Substitutions in an antibody Fv designed against ISG20L2

The target was ISG20L2 (UniProt Q9H9L3), whose residues carry no prefix: PRKMVAIDCEMVGTGPKGHVSSLARCSIVNYNGDVLYDEYILPPCHIVDYRTRWSGIRKQHMVNATPFKIARGQILKILTGKIVVGHAIHNDFKALQYFHPKSLTRDTSHIPPLNRKADCPENATMSLKHLTKKLLNRDIQVGKSGHSSVEDAQATMELYKLVEVEWEEHLARNPP

The starting Fv, numbered sequentially along its heavy (H:) and light (L:) chains, was: VH: QVQLVQSGAEVKKPGASVKVSCKASGYTFTSYYMHWVRQAPGQGLEWVGWINPYSGDTFYAQKFRGRVTMTRDTSISTAYMELSRLRSDDTAVYYCARSGTYYYESAPRFDPWGRGTLVTVSS VL: QAVLTQPPSVSGAPGQRVTISCTGSSSDIGLGYDVHWYQQLPGTAPKLLIYDNSNRPSGVPDRFSGSKSGTSASLAITGLQAEDEADYYCQSYDSSLEGWVFGGGTQLTVL

Computed backbone of the complex, before any changes:
């Protein structure tokens, strides 16, 4: 059986008017929620908008942050060959400039049985905060300091476990 | 109709540079990657690299790093590939091809392709 | 040099079935990446024929089909017609190269 990890990333604004989303933090946890990776990452270009209210990234975090190219190499080494769980995970992979096989990808924002457990429409896109509150009775992303990518990755893994058996069987019968 | 229209054939001497253009129409240029693929006469297809027209980010196949530069002009929906220090074995048809972004297509297919630009390198 | 291995040529008579194999490695097809197929008629650009292993774009007849298993993929053409005479390329993504990789191409001759 393949090993499974969960990932969450935080982005800052780069490029003209800060409209490009660039990776500034990445956290990866294993199946049990133990932290395998958690680093602040320095984008290769000037940060225009730290987006702190949502990202939790501040100027001081960038002082000793790992350069993007190095961090990306470290992250890809962890992800390759594993089942990777995330929430709206396309955005994380895009920020990493990384393809992961569809057959090894699990996106908790797009799993109908998970929505059903939360009494949500099966095809609706639900926020991580909403699903975590409904299904795990836990508040995440609390306050004005921004999100914690470790906390979010851990919540994502726990949510997936709620539907893991059903969804893995579904994917085996209906390969993506 | 989605179309990719490429610049005309080029004849160059060894050591020169060539810049090939690819003008996109019929879709939102900045929402898709643009790839360059070459095909030497009688040979197969060889991927050169991609550009993300939104951010300007590029990624080049190892063989071409240091000699290829990919750029774009979003105001005219046009991608460019420049290959420098040309050698006779760079003689090929150079195609542009569109692909989707990451995650939605786990190894995005190329659709459509431009008609190709023949670059001939001879003394 | 092609990363994915295809037979250099295949042939068949009209009405027959032919298959074209595409063999990769544990870092591309074997890691789970999808396979795409392109048809290249003489003197023309490649055209998408099969994507994501088995899907046909609009306008491609159902006598073209694709499959993938393990480190290999296969393109099947049934009811072979003279117009199918072309070069066929498979394509996938390779994680170790961080790039798109093509097969060497297969020349299909209709006898």
């Amino acid at each position: 059986p393949r090993k499974m990890v969960a990932i969450d990333c935080e982005m800052v604004g780069t490029g003209p008017k800060g409209h490009v989303s660039s990776l500034a933090r990445c956290s990866i946890v294993n199946y049990n929620g133990d932290v395998l990776y958690d680093e602040y990452i320095l984008p290769p270009c000037h940060i225009v908008d730290y987006r702190t209210r949502w990202s939790g990234i501040r100027k001081q975090h960038m002082v000793n942050a790992t350069p993007f190219k190095i961090a990306r190499g470290q992250i890809l080494k962890i992800l390759t060959g594993k089942i990777v769980v995330g929430h709206a995970i396309h955005n994380d992979f895009k920020a990493l400039q990384y393809f992961h096989p569809k057959s090894l990808t699990r996106d908790t924002s797009h799993i109908p049985p998970l929505n059903r457990k939360a009494d949500c429409p099966e095809n609706a896109t639900m926020s991580l905060k909403h699903l975590t509150k409904k299904l795990l009775n836990r508040d995440i992303q609390v306050g004005k300091s921004g999100h914690s990518s470790v906390e979010d990755a851990q919540a994502t893994m726990e949510l997936y476990k709620l539907v893991e058996v059903e969804w893995e069987e579904h994917l085996a019968r209906n390969p993506p | 109709q989605v179309q990719l229209v490429q610049s005309g054939a080029e004849v160059k001497k060894p050591g020169a540079s060539v810049k090939v253009s690819c003008k996109a129409s019929g879709y939102t240029f900045t929402s898709y990657y643009m790839h360059w693929v070459r095909q030497a006469p009688g040979q197969g297809l060889e991927w050169v690299g991609w550009i993300n027209p939104y951010s300007g980010d590029t990624f080049y196949a190892q063989k071409f790093r240091g000699r290829v530069t990919m750029t774009r002009d979003t105001s005219i929906s046009t991608a460019y590939m420049e290959l420098s220090r040309l050698r006779s074995d760079d003689t090929a048809v150079y195609y542009c091809a569109r692909s989707g972004t990451y995650y939605y297509e786990s190894a995005p297919r190329f659709d459509p392709w431009g008609r190709g630009t023949l670059v001939t390198v001879s003394s | 040099q092609a990363v994915l291995t295809q037979p250099p040529s295949v042939s068949g008579a009209p009405g027959q079935r032919v298959t074209i194999s595409c063999t990769g490695s544990s870092s591309d097809i074997g890691l789970g990446y999808d396979v795409h197929w392109y048809q290249q008629l003489p003197g023309t650009a490649p055209k998408l024929l099969i994507y994501d292993n088995s899907n046909r774009p609009s306008g491609v007849p159902d006598r073209f089909s694709g499959s993938k298993s393990g480190t290999s993929a296969s393109l099947a053409i049934t009811g072979l017609q003279a117009e199918d005479e072309a070069d066929y390329y498979c394509q996938s993504y390779d994680s170790s190269l961080e790039g798109w990789v093509f097969g060497g191409g297969t020349q299909l001759t209709v006898l």

All structures and binding outcomes described here were computed, and none was measured in an assay.

The first variant, with aspartate in place of H:Glu105, was predicted to be neutral, so the starting Fv remained the parent sequence. In CDR-H3, the glutamate had only grazed Phe99 and Lys102. The aspartate packed against Lys102 and Thr105 and shared a backbone hydrogen bond with Lys102, but these contacts brought no evident advantage.

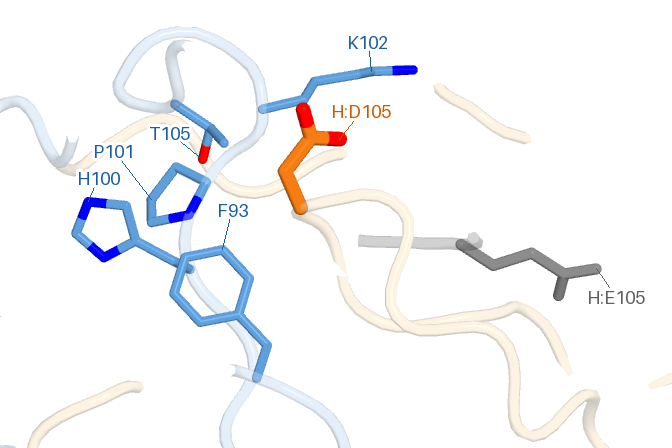
Aspartate in place of H:Glu105 near Lys102 and Thr105, with the old binder overlaid on the new pose (old side chain gray, new side chain orange, target residues blue). Each close-up shows one of several predicted models, with close polar atoms joined by dashes; the description keeps to bonds found in a majority of the models.

Isoleucine in place of H:Ser55, aspartate in place of H:Glu105 and glycine in place of H:Ala107 were together predicted to leave binding about the same and were not kept. Isoleucine lay against Val20 from CDR-H2, as serine had. The pose shifted, bringing H:Trp50 onto Gln97 and H:Tyr103 onto Phe99 and Lys102, while the aspartate made no lasting contact.

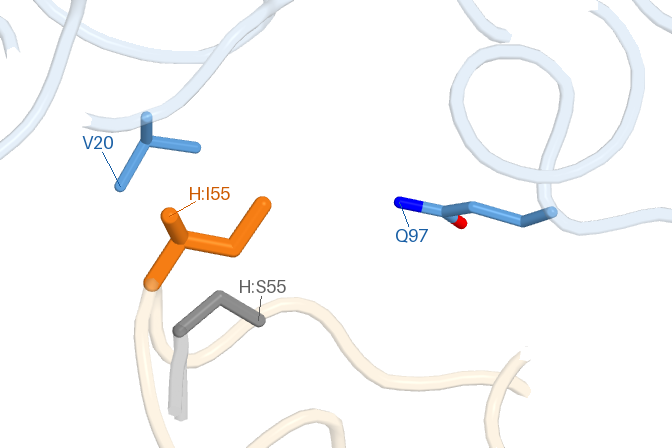
Isoleucine in place of H:Ser55, with Val20 and Gln97.

Threonine in place of H:Ser55 was predicted to be neutral on its own and was set aside. Both residues packed against Val20, which suggested that the extra methyl group added little in this pose.

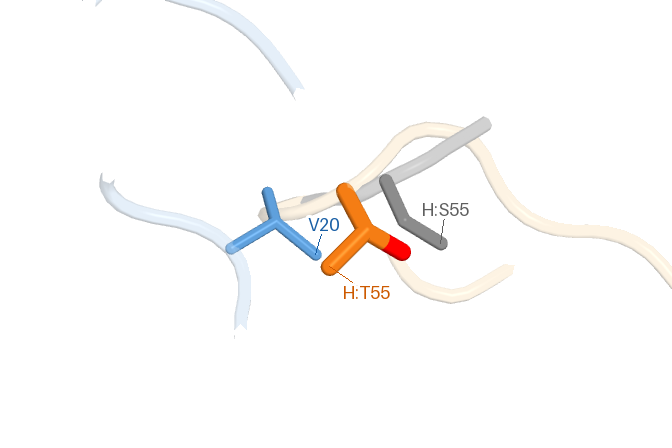
Threonine in place of H:Ser55, with Val20.

Combining alanine in place of H:Ser55, aspartate in place of H:Glu105 and glycine in place of H:Ala107 was predicted to destabilize the complex severely, and the variant was discarded. It could not be placed reliably on the target. Loss of the serine hydroxyl was an unlikely sole cause, because isoleucine had been tolerated alongside the same CDR-H3 substitutions.

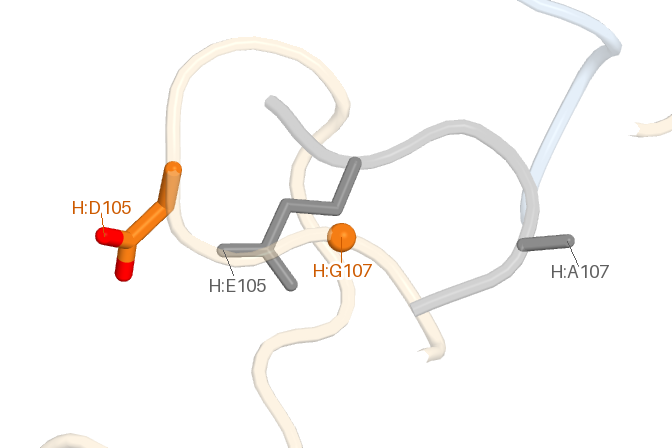
Aspartate in place of H:Glu105 and glycine in place of H:Ala107, with the old binder overlaid on the new pose.

Leucine in place of L:Tyr33 was predicted to weaken binding greatly and was rejected. This CDR-L1 tyrosine had hydrogen-bonded to the Phe99 backbone and lain along Phe99, His100 and Pro101. With leucine, no dependable pose emerged, plausibly because it offers neither a hydroxyl nor a flat ring to that stretch of the target.

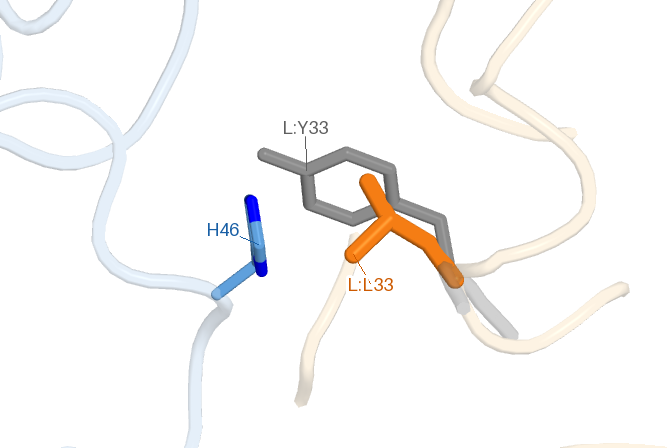
Leucine in place of L:Tyr33, with His46 and the old binder overlaid on the new pose.

A variant with threonine in place of H:Ser55, glycine in place of H:Ala107 and aspartate in place of L:Ser27 was predicted to bind far better and became the parent sequence. The Fv shifted so that H:Trp50 packed against Gln97, H:Asn52 hydrogen-bonded to it and H:Asp57 met Pro44. L:Tyr33 left Phe99 and bonded to Tyr98, and L:Asp34 lost its salt bridge to Lys102. The substituted residues themselves made little or no contact. Glycine may have let CDR-H3 settle differently, but no single substitution could be credited.

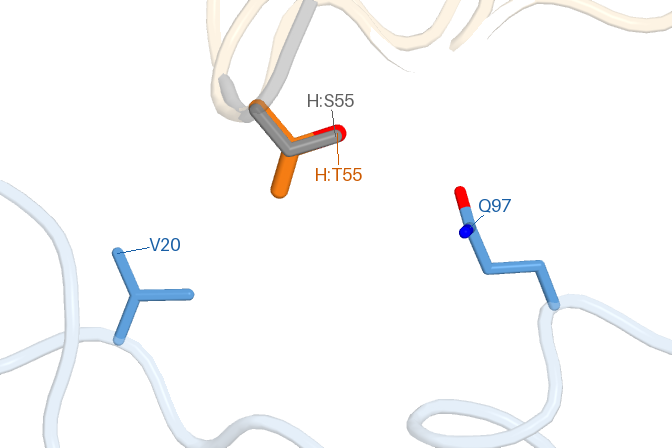
Threonine in place of H:Ser55, with Val20, Gln97 and the old binder overlaid on the new pose.

Histidine in place of H:Asn52, valine in place of H:Pro108 and leucine in place of L:Tyr33 were predicted to impair binding severely and were dropped. The original residues had engaged Gln97, Phe99 and the Tyr98 and Pro101 pair, respectively, and the variant had no reliable pose. The leucine had already been harmful alone, so the cost of the heavy-chain changes remained unknown.

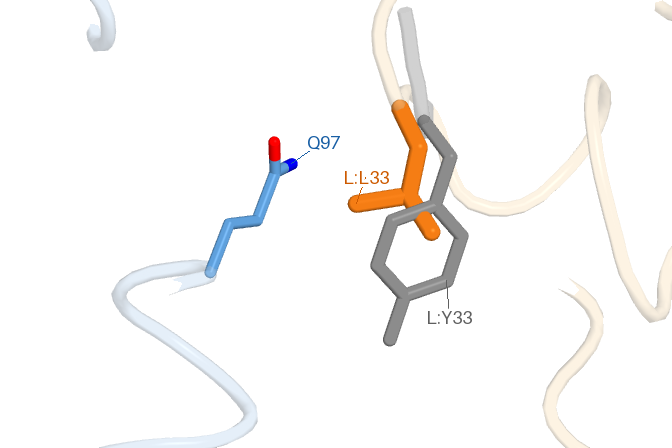
Leucine in place of L:Tyr33, with Gln97 and the old binder overlaid on the new pose.

The next variant carried glutamine in place of H:Thr101, isoleucine in place of H:Tyr102, lysine in place of H:Tyr103 and aspartate in place of L:Ser95. It was predicted to be strongly deleterious and was rejected. H:Tyr102 had rested on Lys94, while H:Tyr103 had packed against Phe99 and Lys102 and bonded to the His100 backbone. Removing these rings and adding a positive charge near Lys102 could account for the result, although the new pose was too uncertain to interpret.

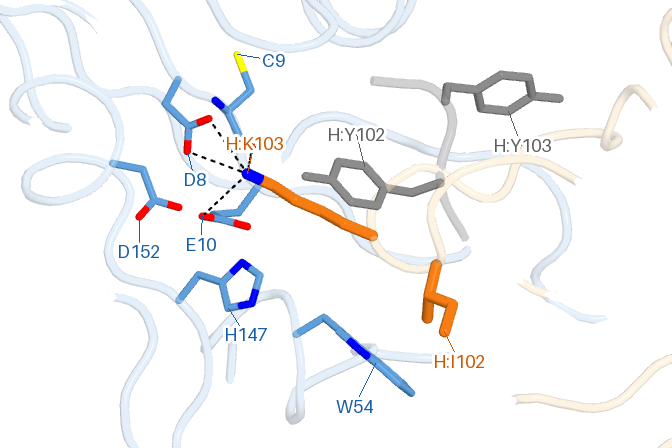
Lysine in place of H:Tyr103 and isoleucine in place of H:Tyr102, with Asp8, Glu10, Trp54 and His147 and the old binder overlaid on the new pose.

With glutamate in place of H:Thr55, aspartate in place of H:Glu105 and serine in place of L:Asp27, the Fv was predicted to bind far worse, and the parent sequence stood. No trustworthy pose was obtained. Among the replaced residues, only the threonine had even brushed the target, at Gln97, so lost contacts did not explain the outcome.

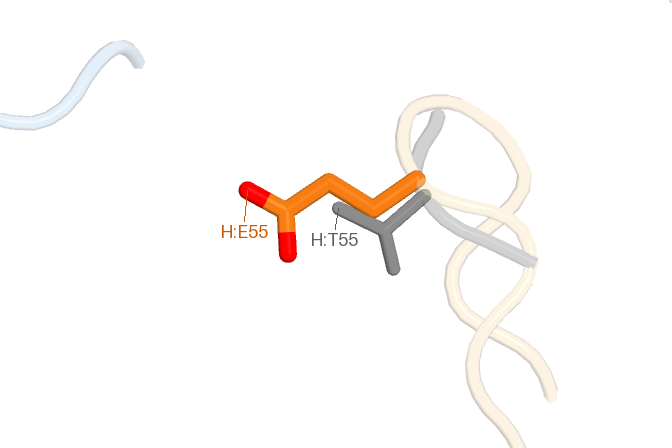
Glutamate in place of H:Thr55, with the old binder overlaid on the new pose.

Serine in place of H:Asn52, again with aspartate in place of H:Glu105 and serine in place of L:Asp27, was predicted to destabilize the complex greatly and was not adopted. The hydrogen bond to Gln97 disappeared, perhaps because serine was too short to reach. The pose shifted and CDR-H2 lost contacts with Pro44 and Lys69, while L:Tyr33 and L:Asp34 recovered their original bonds to Phe99 and Lys102.

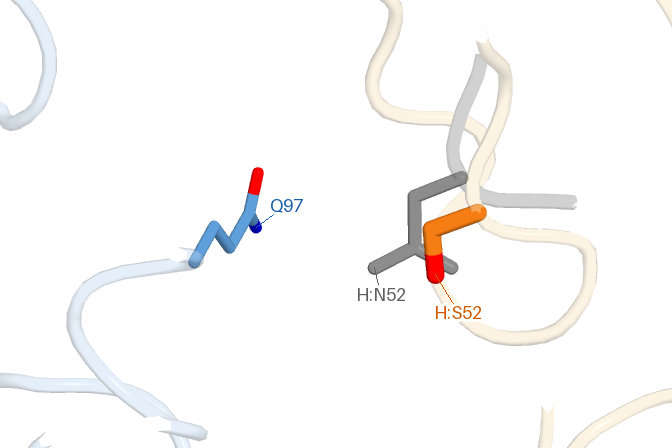
Serine in place of H:Asn52, with Gln97.

Alanine in place of H:Ser31, aspartate in place of H:Glu105 and serine in place of L:Asp27 were predicted to weaken binding and were not retained. Position H:31, in CDR-H1, made no steady contact before or after. H:Asp105 formed a salt bridge with Lys94 and the same light-chain bonds returned, but CDR-H2 again lost contacts with Pro44 and Lys69, which appeared to matter more.

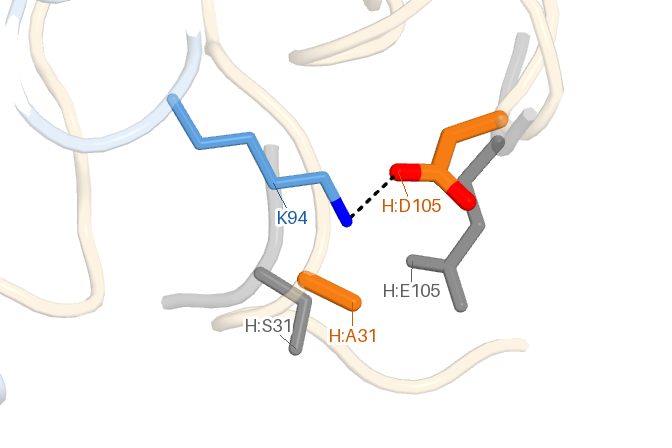
Aspartate in place of H:Glu105 and alanine in place of H:Ser31, with Lys94.

Phenylalanine in place of H:Asp57, glutamate in place of H:Thr58, aspartate in place of H:Glu105 and serine in place of L:Asp27 were predicted to improve binding slightly, and all entered the parent sequence. H:Asp57 had touched Pro44 and bonded to Gln97, whereas the phenylalanine lay against the helical residues Phe68, Lys69 and Arg72, and H:Phe59 lost its packing there. H:Glu58 kept the backbone hydrogen bond to Lys69 and added a salt bridge to it, and L:Asp34 again paired with Lys102. Because the H:105 and L:27 substitutions also occurred in the preceding poorer variants, the CDR-H2 pair was the likelier source of the gain.

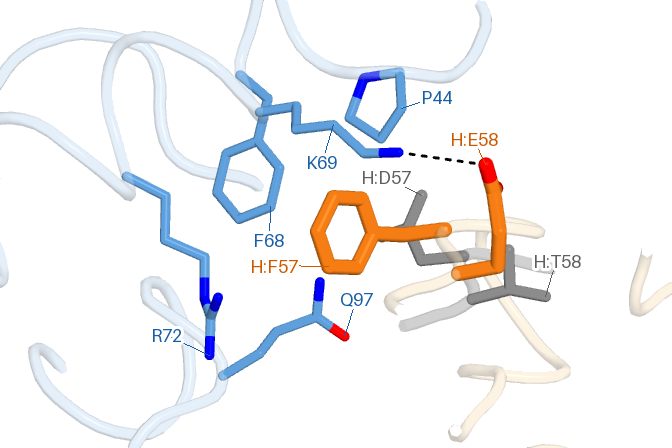
Phenylalanine in place of H:Asp57 and glutamate in place of H:Thr58, with Pro44, Phe68, Lys69, Arg72 and Gln97.

Glutamate in place of L:Asp34 was predicted to strengthen binding slightly and was carried forward. The salt bridge from CDR-L1 to Lys102 gave way to packing against that lysine and a hydrogen bond to its backbone, while H:Glu58 lost its salt bridge to Lys69. The extra methylene probably let the side chain reach the backbone, leaving L:Asp52 to pair with the charge of Lys102.

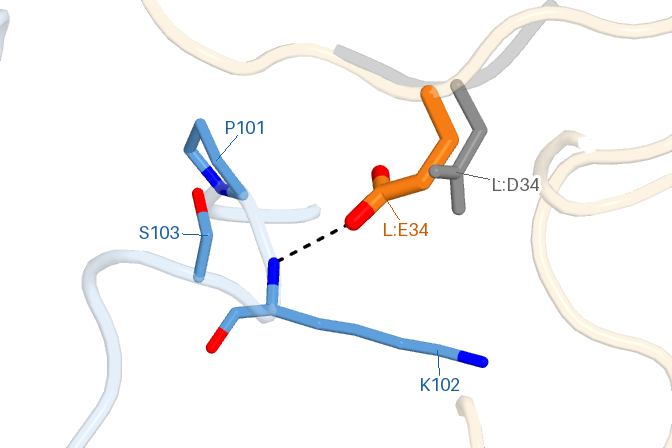
Glutamate in place of L:Asp34, with Pro101, Lys102 and Ser103.

A variant with alanine in place of H:Ser31, aspartate in place of L:Glu34 and glutamate in place of L:Asp52 was predicted to bind about as well as the parent sequence, which was retained. L:Asp34 resumed its salt bridge with Lys102, and the alanine stayed out of contact. At L:52, in CDR-L2, either acid paired with Lys102, suggesting that charge mattered more than length there.

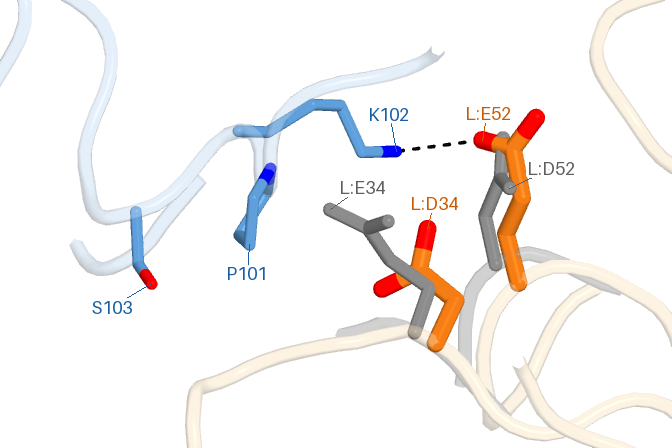
Aspartate in place of L:Glu34 and glutamate in place of L:Asp52, with Pro101, Lys102 and Ser103.

Another variant combined phenylalanine in place of H:Tyr33, leucine in place of H:Phe57, glutamine in place of H:Ser106 and glutamate in place of both L:Asp52 and L:Asn55. The set was predicted to stabilize the complex slightly and gave the new parent sequence. H:Phe33 preserved the packing against Gln97 and Phe99 without a hydroxyl. H:Leu57 sat against Pro44 and Phe68, giving up the phenylalanine's contacts with Lys69, Arg72 and Gln97, and H:Phe59 returned to Arg72. L:Glu52 kept the salt bridge to Lys102, while H:Gln106 and L:Glu55 made no persistent contact. A better fit of CDR-H2 was plausible, but the contributions could not be separated.

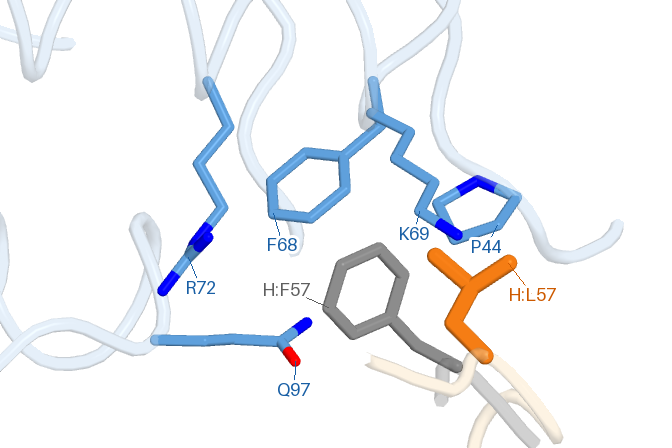
Leucine in place of H:Phe57, with Pro44, Phe68, Lys69, Arg72 and Gln97.

Serine in place of H:Tyr54 was predicted to be neutral and was not kept. The CDR-H2 tyrosine had bonded to Thr14 and the Gly15 backbone and packed against Gly15, Val20 and Cys45, whereas serine scarcely reached Val20. New contacts between H:Tyr104 and His110 may have offset the loss.

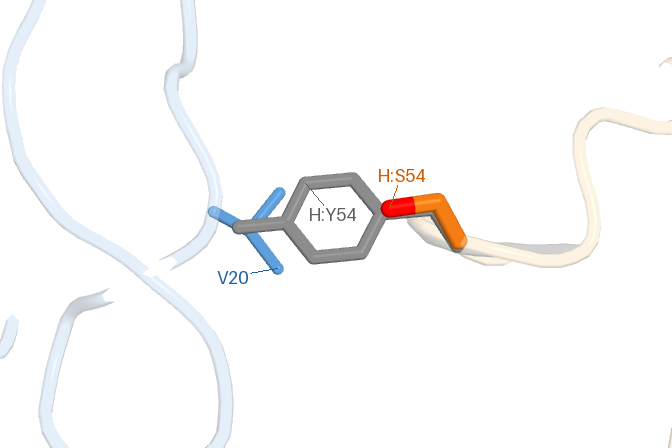
Serine in place of H:Tyr54, with Val20 and the old binder overlaid on the new pose.

Serine in place of L:Leu31 was predicted to make little difference to binding, so the leucine stayed. Its packing against Gly81 was replaced in the variant by glancing contacts around Arg2, Thr80 and Gly81, and L:Tyr33 gained a hydrogen bond to Thr80. This part of CDR-L1 did not appear to need a hydrophobic side chain.

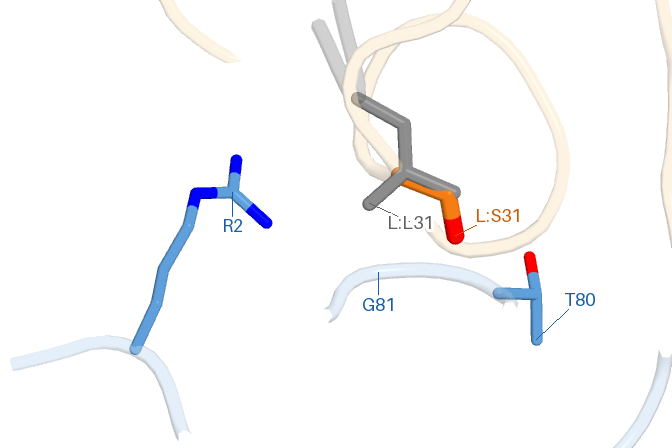
Serine in place of L:Leu31, with Arg2, Thr80 and Gly81.

Serine in place of H:Gln106 and asparagine in place of L:Asp28 were predicted to be neutral and were not adopted. Neither position held a steady contact before or after, consistent with a peripheral role.

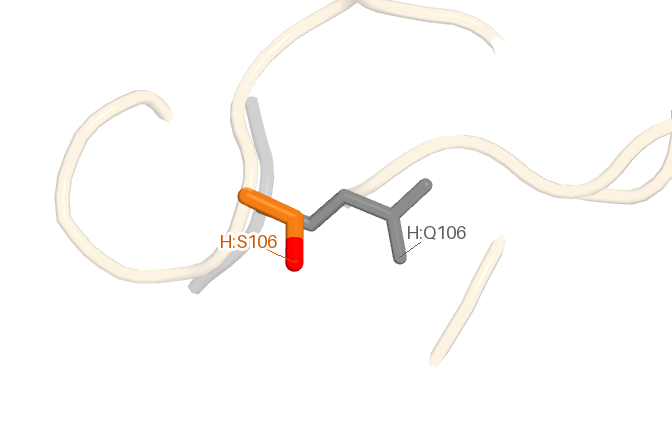
Serine in place of H:Gln106.

The best design overall was predicted to bind far better than the starting Fv, and its interface was modelled with confidence. It had acquired H:Phe33, H:Thr55, H:Leu57, H:Glu58, H:Asp105, H:Gln106, H:Gly107, L:Glu34, L:Glu52 and L:Glu55.

Its sequence was: VH: QVQLVQSGAEVKKPGASVKVSCKASGYTFTSYFMHWVRQAPGQGLEWVGWINPYTGLEFYAQKFRGRVTMTRDTSISTAYMELSRLRSDDTAVYYCARSGTYYYDQGPRFDPWGRGTLVTVSS VL: QAVLTQPPSVSGAPGQRVTISCTGSSSDIGLGYEVHWYQQLPGTAPKLLIYENSERPSGVPDRFSGSKSGTSASLAITGLQAEDEADYYCQSYDSSLEGWVFGGGTQLTVL

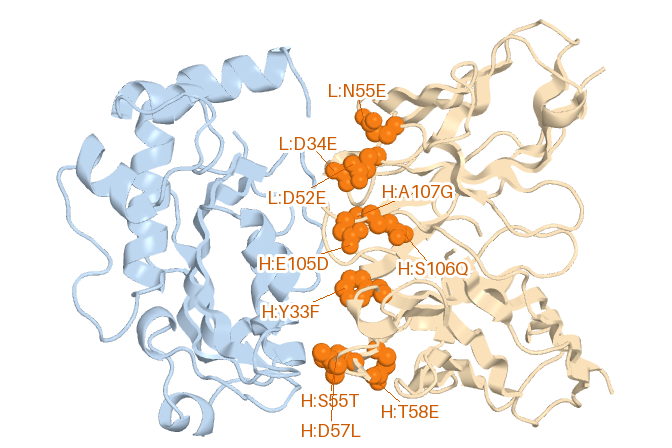
The final complex, with the target in pale blue, the binder in pale orange and side chains that differ from the start as orange spheres.

Taken together, the predictions favored a binder that surrounded the target loop from Gln97 to Lys102. Phe99 was covered by the rings of H:Phe33, H:Tyr103, H:Pro108 and L:Trp100, with L:Tyr33 against Tyr98 and Pro101. Gln97 suited a hydrogen-bonding amide at H:52, and Lys102 suited acids at L:34 and L:52, with glutamate slightly preferred at L:34. The favored pose, which first appeared in a variant containing H:Thr55 and H:Gly107, also set CDR-H2 against Pro44 and the helix bearing Phe68, Lys69 and Arg72. There the best variants had a hydrophobic residue at H:57, and the final design had a backbone hydrogen bond from H:58 to Lys69.

The predictions argued against leucine at L:33 and against combinations that replaced H:Asn52, removed the tyrosines at H:102 and H:103, or put alanine or glutamate at H:55. Serine was tolerated at H:54, H:106 and L:31. Added salt bridges were not enough to preserve predicted binding when CDR-H2 lost its hold on Pro44 and Lys69.